Designing a minibinder against a Streptomyces FG-GAP repeat protein

The target was an FG-GAP repeat domain-containing protein from Streptomyces, and the sequence used may be a single domain of it.

Target sequence: NAMNALAGVGDANGDGRPDLYAREASTGKLWLYPGRTGALGARVLVGTGGWNVMDTLLGLGDVNGDDRADLVTTTTSRYVGEECRGAGCLLVYAGRGTGALERGVVTGTDWWNLNGAF

The site lay largely on strands, combining hydrophobic residues such as L58, L60, V105, W111 and L114 with loop residues including V63, N64, A117 and F118. The binder was a 92-residue minibinder.

Starting sequence: QKLIFKNDNWTVIIEAESPEMDRAAFALFVKAFVKGREELKEALKNNDDDEAFRILKKEFSKFDGVEDISAIGNELTVKARGYKIIIKRKKQ

Computed backbone of the complex, before any changes:
């Protein structure tokens, strides 16, 4: 299955090389592709599904100050969460330094036009 | 190049020299909102745009690479090498 969103986030797994998160279109799975010299390493499953409710995946480096690369997302109209629902949510998934991600934290609500900006 | 996005209270404009700088500007914006999240939620809940701008100015001022921050009228402007972020509040 094809990947329909890619986010280069920097070093997500502590190996000193920039890494890539990718969303699988048909399943909504989120994969980590570790970086290697001239290639990507074997992928690692990070999220088992549900990532298709996100619109844009963004690698912005460390955004919460913990020196670990994070994943930032915007949402589609199908997103439903406790603090935010619909297409205007901005979430930060803090990196654990292993490739795994913490639970998403709503950082912005009702932000229109984000999905067309990137 | 301009990125423009809004919430109920504000319009945010990013003017950047390149797509890479668009991302750098957006990263700075996200960092400020992450760091100020709890205070900003309270200020926005209370419709206290003056307090929200004070919080954002404080958080933006902490980042290396910010060259200037000004608050004039309904606009908070953050300038850095290669981009600026303009936050416009709605007039009330």
């Amino acid at each position: 299955n094809a990947m329909n969103a890619l986010a280069g986030v920097g070093d997500a797994n502590g190996d000193g090389r920039p890494d890539l998160y990718a969303r699988e279109a048909s399943t909504g799975k989120l994969w980590l592709y570790p970086g290697r010299t001239g290639a990507l390493g074997a992928r690692v499953l990070v999220g088992t599904g549900g990532w298709n409710v996100m619109d844009t995946l963004l690698g912005l480096g460390d955004v919460n100050g913990d020196d670990r690369a994070d994943l930032v997302t915007t949402t589609t109209s199908r997103y439903v969460g406790e603090e935010c629902r619909g297409a205007g949510c901005l979430l930060v998934y803090a990196g654990r330094g292993t490739g795994a991600l913490e639970r998403g934290v709503v950082t912005g609500t009702d932000w229109w036009n984000l999905n067309g900006a990137f | 190049q301009k990125l423009i996005f809004k919430n109920d209270n504000w319009t945010v404009i990013i003017e950047a020299e390149s797509p890479e700088m668009d991302r750098a500007a957006f990263a700075l914006f996200v960092k400020a909102f992450v760091k100020g999240r709890e205070e900003l939620k309270e200020a926005l809940k209370n419709n206290d745009d003056d307090e929200a701008f004070r919080i954002l100015k404080k958080e933006f001022s902490k980042f290396d690479g910010v060259e200037d921050i000004s608050a004039i009228g309904n606009e908070l402007t953050v300038k850095a090498r290669g981009y600026k972020i303009i936050i416009k509040r709605k007039k009330q």

At the start, the binder's first strand (including L3, F5, K6 and N7) lay along target residues 111 to 118, while its first helix met the site through residues 26 to 41. All structures and changes in binding described here were computed, and none was checked by experiment. Each design was compared with its parent, the best design up to that point. Mutations always refer to the binder.

R23E/F26H ranked worse than the starting design. F26 had nestled among target L58, L60, L90, L114 and F118, whereas R23 only grazed the surface. Neither replacement kept a steady contact, and the binder shifted. Histidine was plausibly too polar for this patch, although the pair did not separate the two effects.

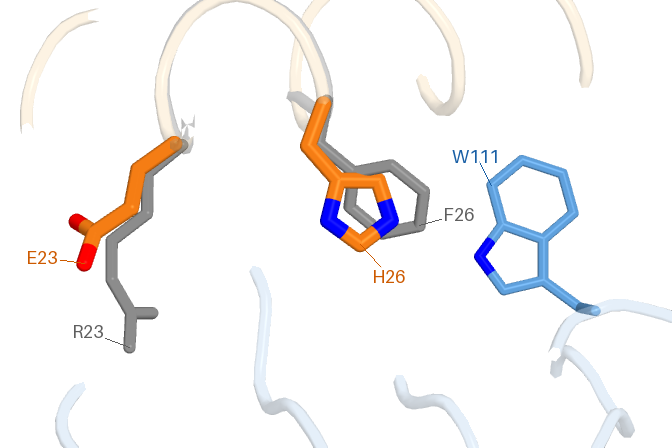
F26H and R23E near target W111, with old side chains in gray, new ones in orange and target residues in blue, and the old binder laid onto the new pose. In every panel, a dashed line is a polar contact in that particular model; some don't hold up in repeat predictions, and the text doesn't count them.

With F26Y/V30E/K31F/F33Y, predicted binding was greatly reduced. The model could not place the binder reliably, so the new contacts were unknown. Adding hydroxyls at 26 and 33 and a charge beside target V63 may have made a hydrophobic helix face too polar.

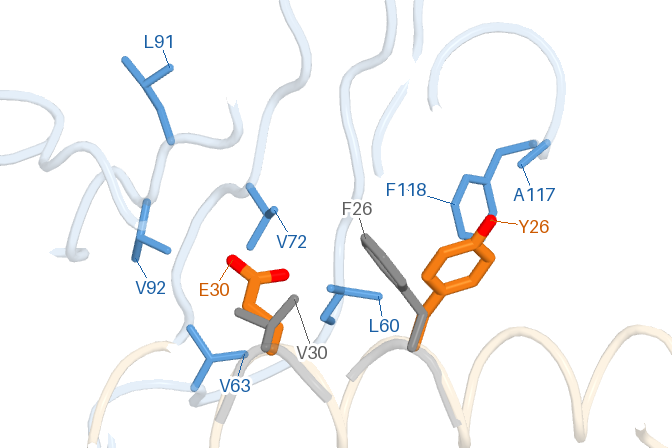
F26Y and V30E laid onto the parent's pose, near target L60, V63, V72 and F118.

L3W/F26W/K31I/K35R ranked far worse. W26 kept only target F118 from the phenylalanine's partners, and W3 moved from target A117 and F118 to N115. I31 still touched target V63, and R35 bonded to the backbone there instead of at N64. Binder K6 lost its backbone hydrogen bond to target W112, suggesting that the bulky tryptophans disturbed the strand pairing.

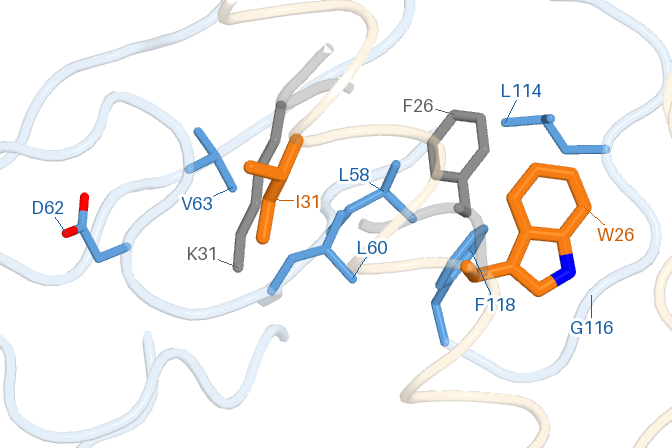
F26W and K31I with target L58, L60, V63, L114 and F118.

Predicted affinity fell steeply for F26L/A27L/F29Y/R37A, which gave no dependable pose. The original residues had covered the target's leucine patch, W111 and V105, and R37 had formed a salt bridge with target E83. No single mutation could be blamed.

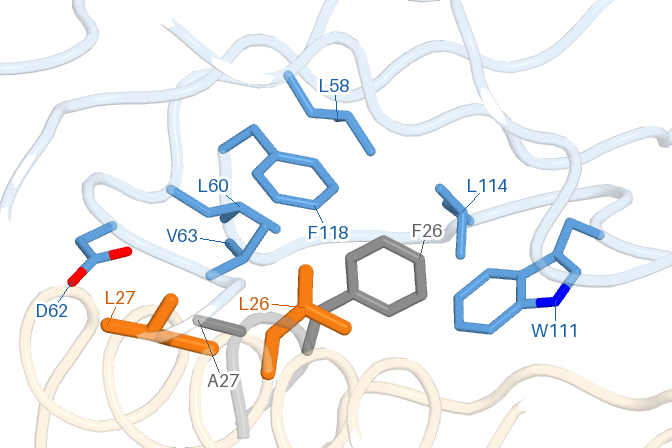
F26L and A27L with target L58, L60, V63 and F118.

L3V alone ranked worse. Leucine had rested on target A117 and F118, but valine merely brushed L114. The binder shifted and again lost the bond between its K6 and target W112, so the longer side chain probably helped hold the strand in place.

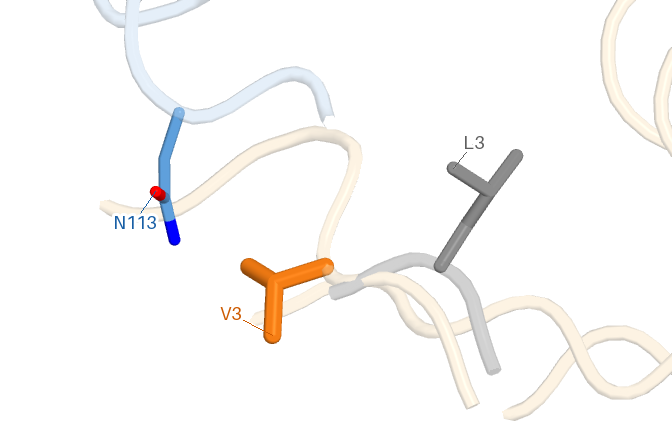
L3V near target N113, with the old binder laid onto the new pose.

F5L/K31R/V34Y/K41M ranked better and became the parent. V34 had touched only target N64, while the tyrosine also reached V92 and V105, as a broad ring can. L5 retained target W111 and L114, R31 stayed on V63, and M41 lay against V106. The salt bridges from binder positions 37 and 41 to target E83 disappeared. Wider coverage by Y34 was a plausible cause of the gain, but was not isolated.

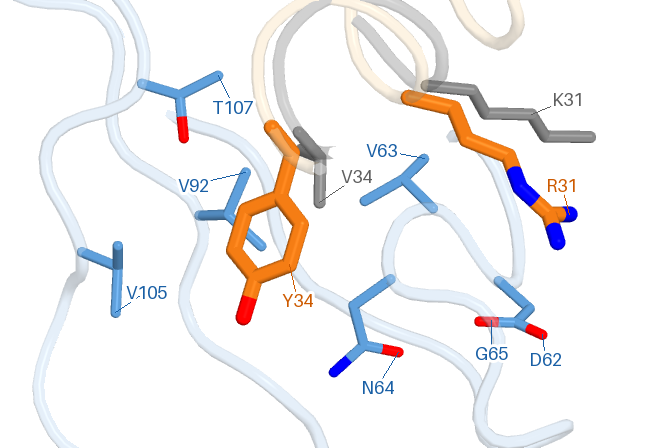
V34Y and K31R with target V63, N64, V92 and V105.

L5F/D22N/R31Y/Y34K was expected to reduce affinity sharply. No reliable complex emerged. D22 had made no lasting contact and phenylalanine had occupied position 5 before, so suspicion fell on the other mutations, especially the exchange of a ring for a charge beside target V92 and V105.

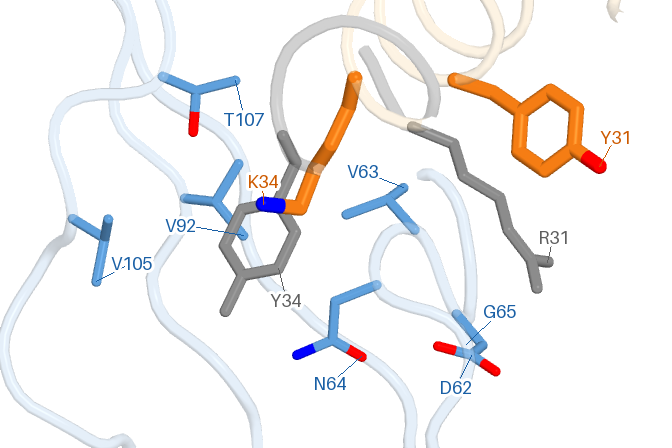
Y34K and R31Y with target V63, N64, V92 and V105.

Predicted binding improved with N7Q/D8G, and both mutations were carried forward. N7 had leaned on target D110, whereas the longer glutamine hydrogen-bonded to the backbone of T109 and lay against W111. In the adjoining binder loop, D8 had only skimmed target W112, but G8 made a backbone hydrogen bond with D110. Glycine's flexibility, and the removal of an acid near D110, may have let the pairing extend.

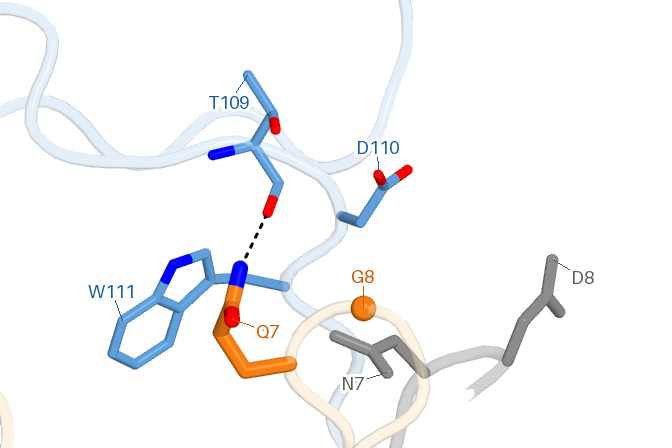
N7Q and D8G with target T109, D110 and W111, with the old binder laid onto the new pose.

K2S/L3V/F26H/V30L ranked worse. Position 2 lost its hydrogen bond to target N115, V3 slipped off A117, and H26 kept L60 and F118 but gave up L58 and W111. The backbone bond from binder K6 to target W112 also broke. New contacts, including L30 on target V72 and a salt bridge from R31 to target D62, evidently did not compensate.

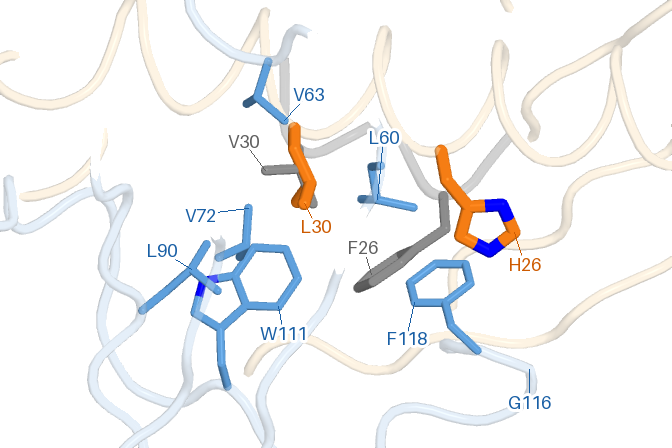
F26H and V30L with target L60, V72, W111 and F118.

For L5D, predicted affinity fell. Leucine had sat against target W111 and F118, while aspartate hardly reached D110 and W111. The pose moved, breaking the hydrogen bonds from binder K6 and Q7. A short, charged side chain probably suited neither the aromatic surface nor the nearby acid.

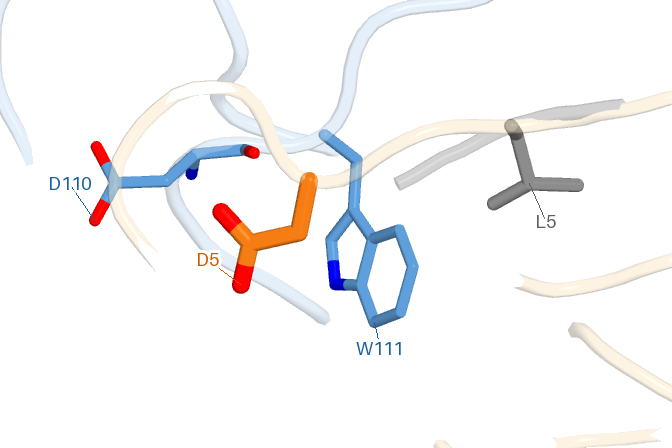
L5D near target D110 and W111, with the old binder laid onto the new pose.

L3I/R37E reduced predicted binding. Isoleucine preserved the contact with target A117 and added F118. Glutamate, however, abandoned target V105 and T107, where arginine had lain, and binder F33 and Y34 also left T107. The contacts pointed to position 37 as the likelier cause.

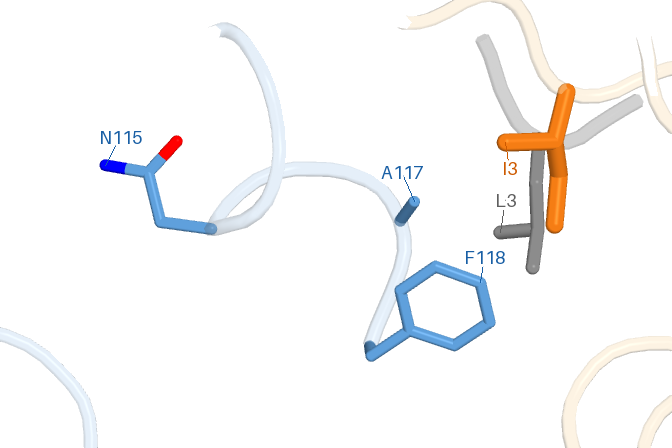
L3I with target N115, A117 and F118.

R23K/F29L/F33K/R37E ranked far worse, and the binder could not be positioned with confidence. F29 and F33 had both pressed on target W111. Removing both rings and introducing a charge there plausibly cost much, alongside the changes to the two arginines.

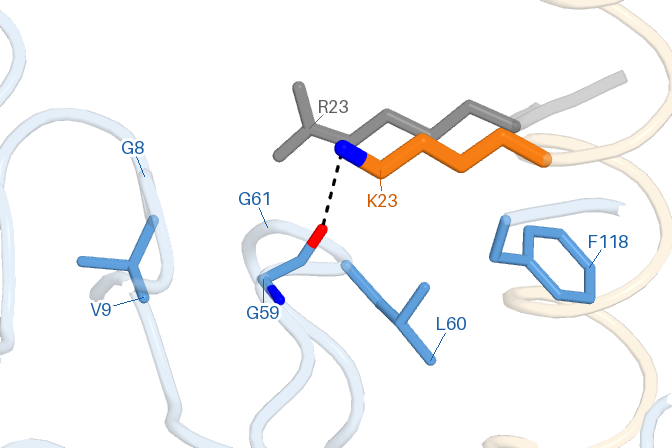
R23K with target G8, G59 and L60.

M41Q left predicted binding essentially unchanged, and the parent was retained. Methionine had touched target G108, and glutamine found no steady partner, suggesting that this peripheral contact contributed little.

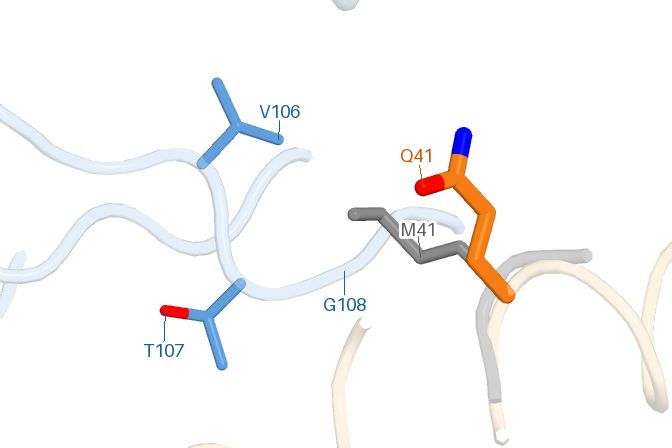
M41Q with target V106, T107 and G108.

R23E by itself ranked about level with the parent and was not kept. It removed the arginine's hydrogen bonds to the backbone of target G8 and G59, which therefore seemed dispensable. This also implicated F26H in the earlier R23E/F26H result, although the parents differed.

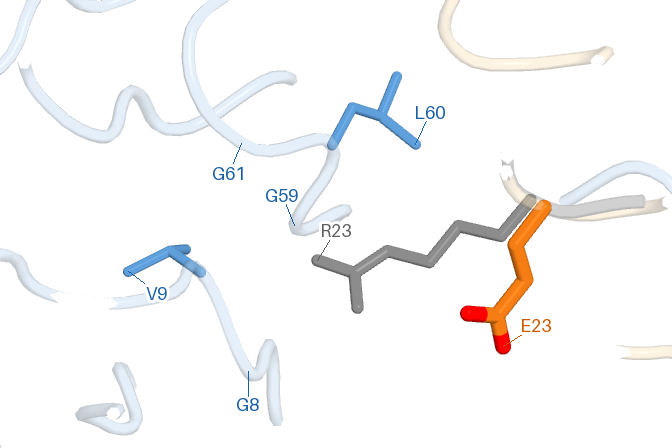
R23E with target G8, G59 and L60.

F26M was expected to enhance affinity and gave the next parent. Phenylalanine had contacted target L58, L60, W111 and F118, while methionine touched L60 and A117, and binder V30 regained target V63. The contacts alone did not explain the gain. A flexible, unbranched hydrophobic side chain may simply have allowed the helix to settle more comfortably.

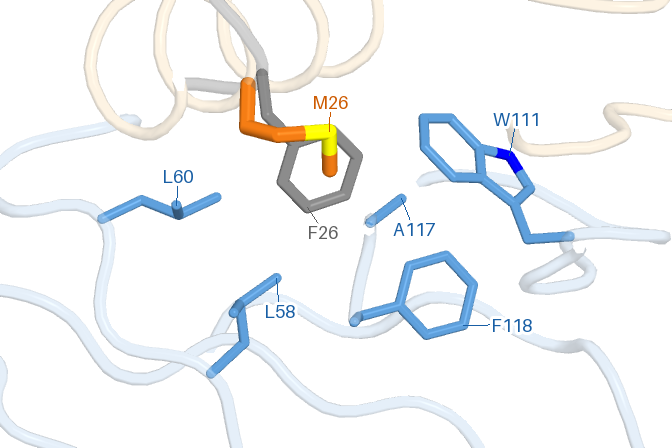
F26M with target L58, L60, W111, A117 and F118.

L5F/Q7H ranked worse. H7 kept the bond to the target T109 backbone and added one to W111, but F5 moved from target W111 and A117 to L114. Nearby, binder K2 and I4 lost their hydrogen bonds to target N115 and L114, respectively. The larger ring may have pushed the start of the strand away.

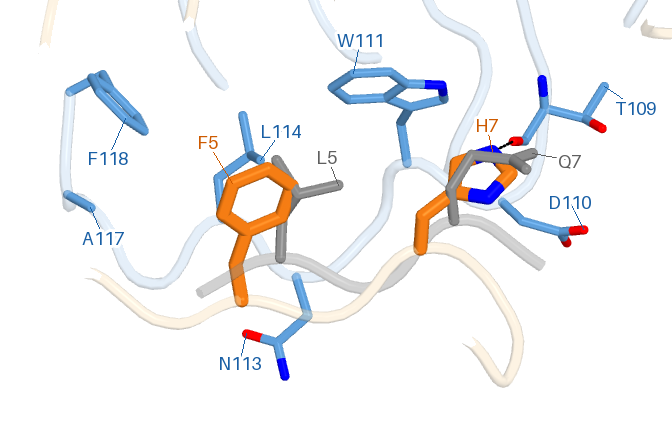
L5F and Q7H with target T109, W111, L114 and A117.

Predicted affinity dropped with F33N/M41R/D49S/K88R. Positions 49 and 88 made no steady target contact before or after, and position 41 remained marginal. N33 only grazed target W111, where phenylalanine had packed, making it the likeliest cause. The same K2 and I4 bonds were lost.

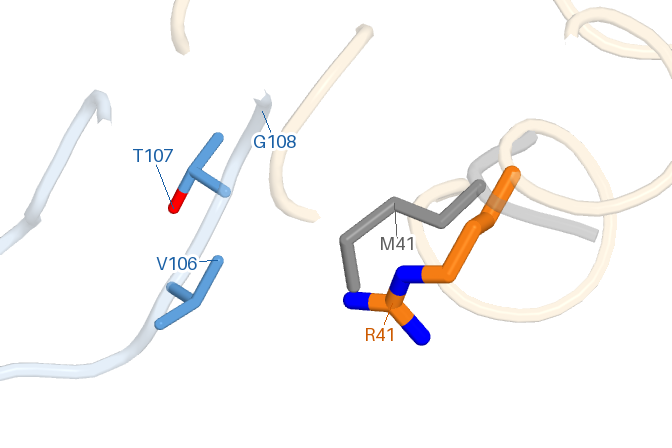
M41R with target V106, T107 and G108.

K6N/A27Y also ranked worse. N6 preserved the backbone pairing with target W112 and bonded to N113, but lost lysine's contact with L114. Y27 extended from target L60 to D62 and V63. Despite these additions, binder K2 and I4 again lost bonds, suggesting that the strand pairing mattered more than the extra contacts.

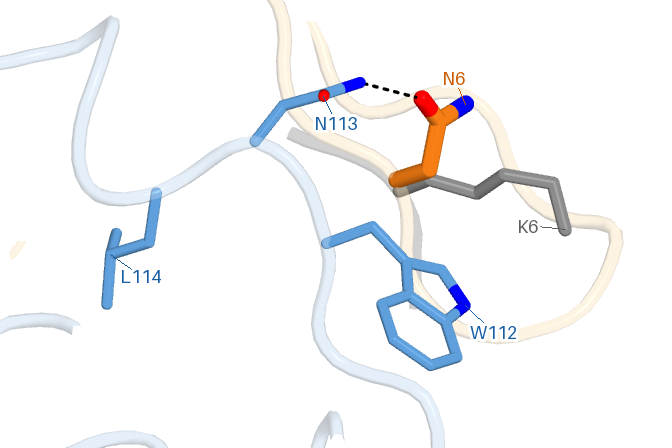
K6N with target W112, N113 and L114.

R37D reduced predicted binding. Aspartate made no steady contact where arginine had lain across target V105 and T107, and binder L5 lost target A117. As with glutamate earlier, a shorter, acidic side chain seemed unable to replace arginine's long aliphatic stem.

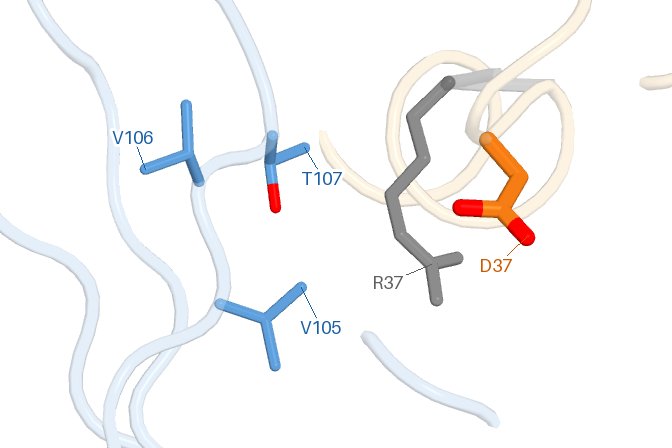
R37D with target V105, V106 and T107.

The best design overall carried F5L/N7Q/D8G/F26M/K31R/V34Y/K41M. It ranked far better than the start, and its interface was predicted with confidence.

Final sequence: QKLILKQGNWTVIIEAESPEMDRAAMALFVRAFYKGREELMEALKNNDDDEAFRILKKEFSKFDGVEDISAIGNELTVKARGYKIIIKRKKQ

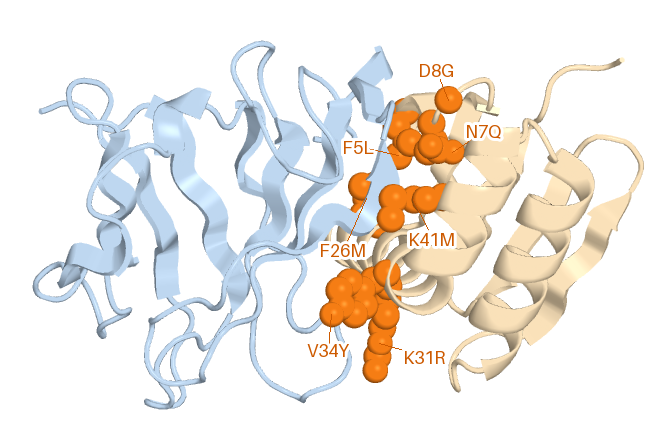
The final complex, with the target in pale blue, the binder in pale orange and side chains that differ from the start as orange spheres.

For this target, the predictions favored a binder strand paired closely with target residues 109 to 115, through backbone hydrogen bonds at binder positions 2, 4, 6 and 8. The preferred strand had leucines at 3 and 5 facing target A117 and W111, with glutamine at 7 and glycine at 8, which were tested as a pair. Valine at 3 and aspartate at 5 were each unfavorable.

On the helix, the predictions favored methionine at 26 against target L60, with V30 beside it and phenylalanines at 29 and 33 on target W111. The best design also had tyrosine at 34 spanning target N64, V92, V105 and T107, and arginine at 37 over the last two. Binder positions 23 and 41 tolerated the single changes tried. The changes to avoid were acids at 37 and, on evidence from combined mutations, polar or bulkier residues at 26, polar residues at 33, and added contacts that came at the expense of the strand pairing.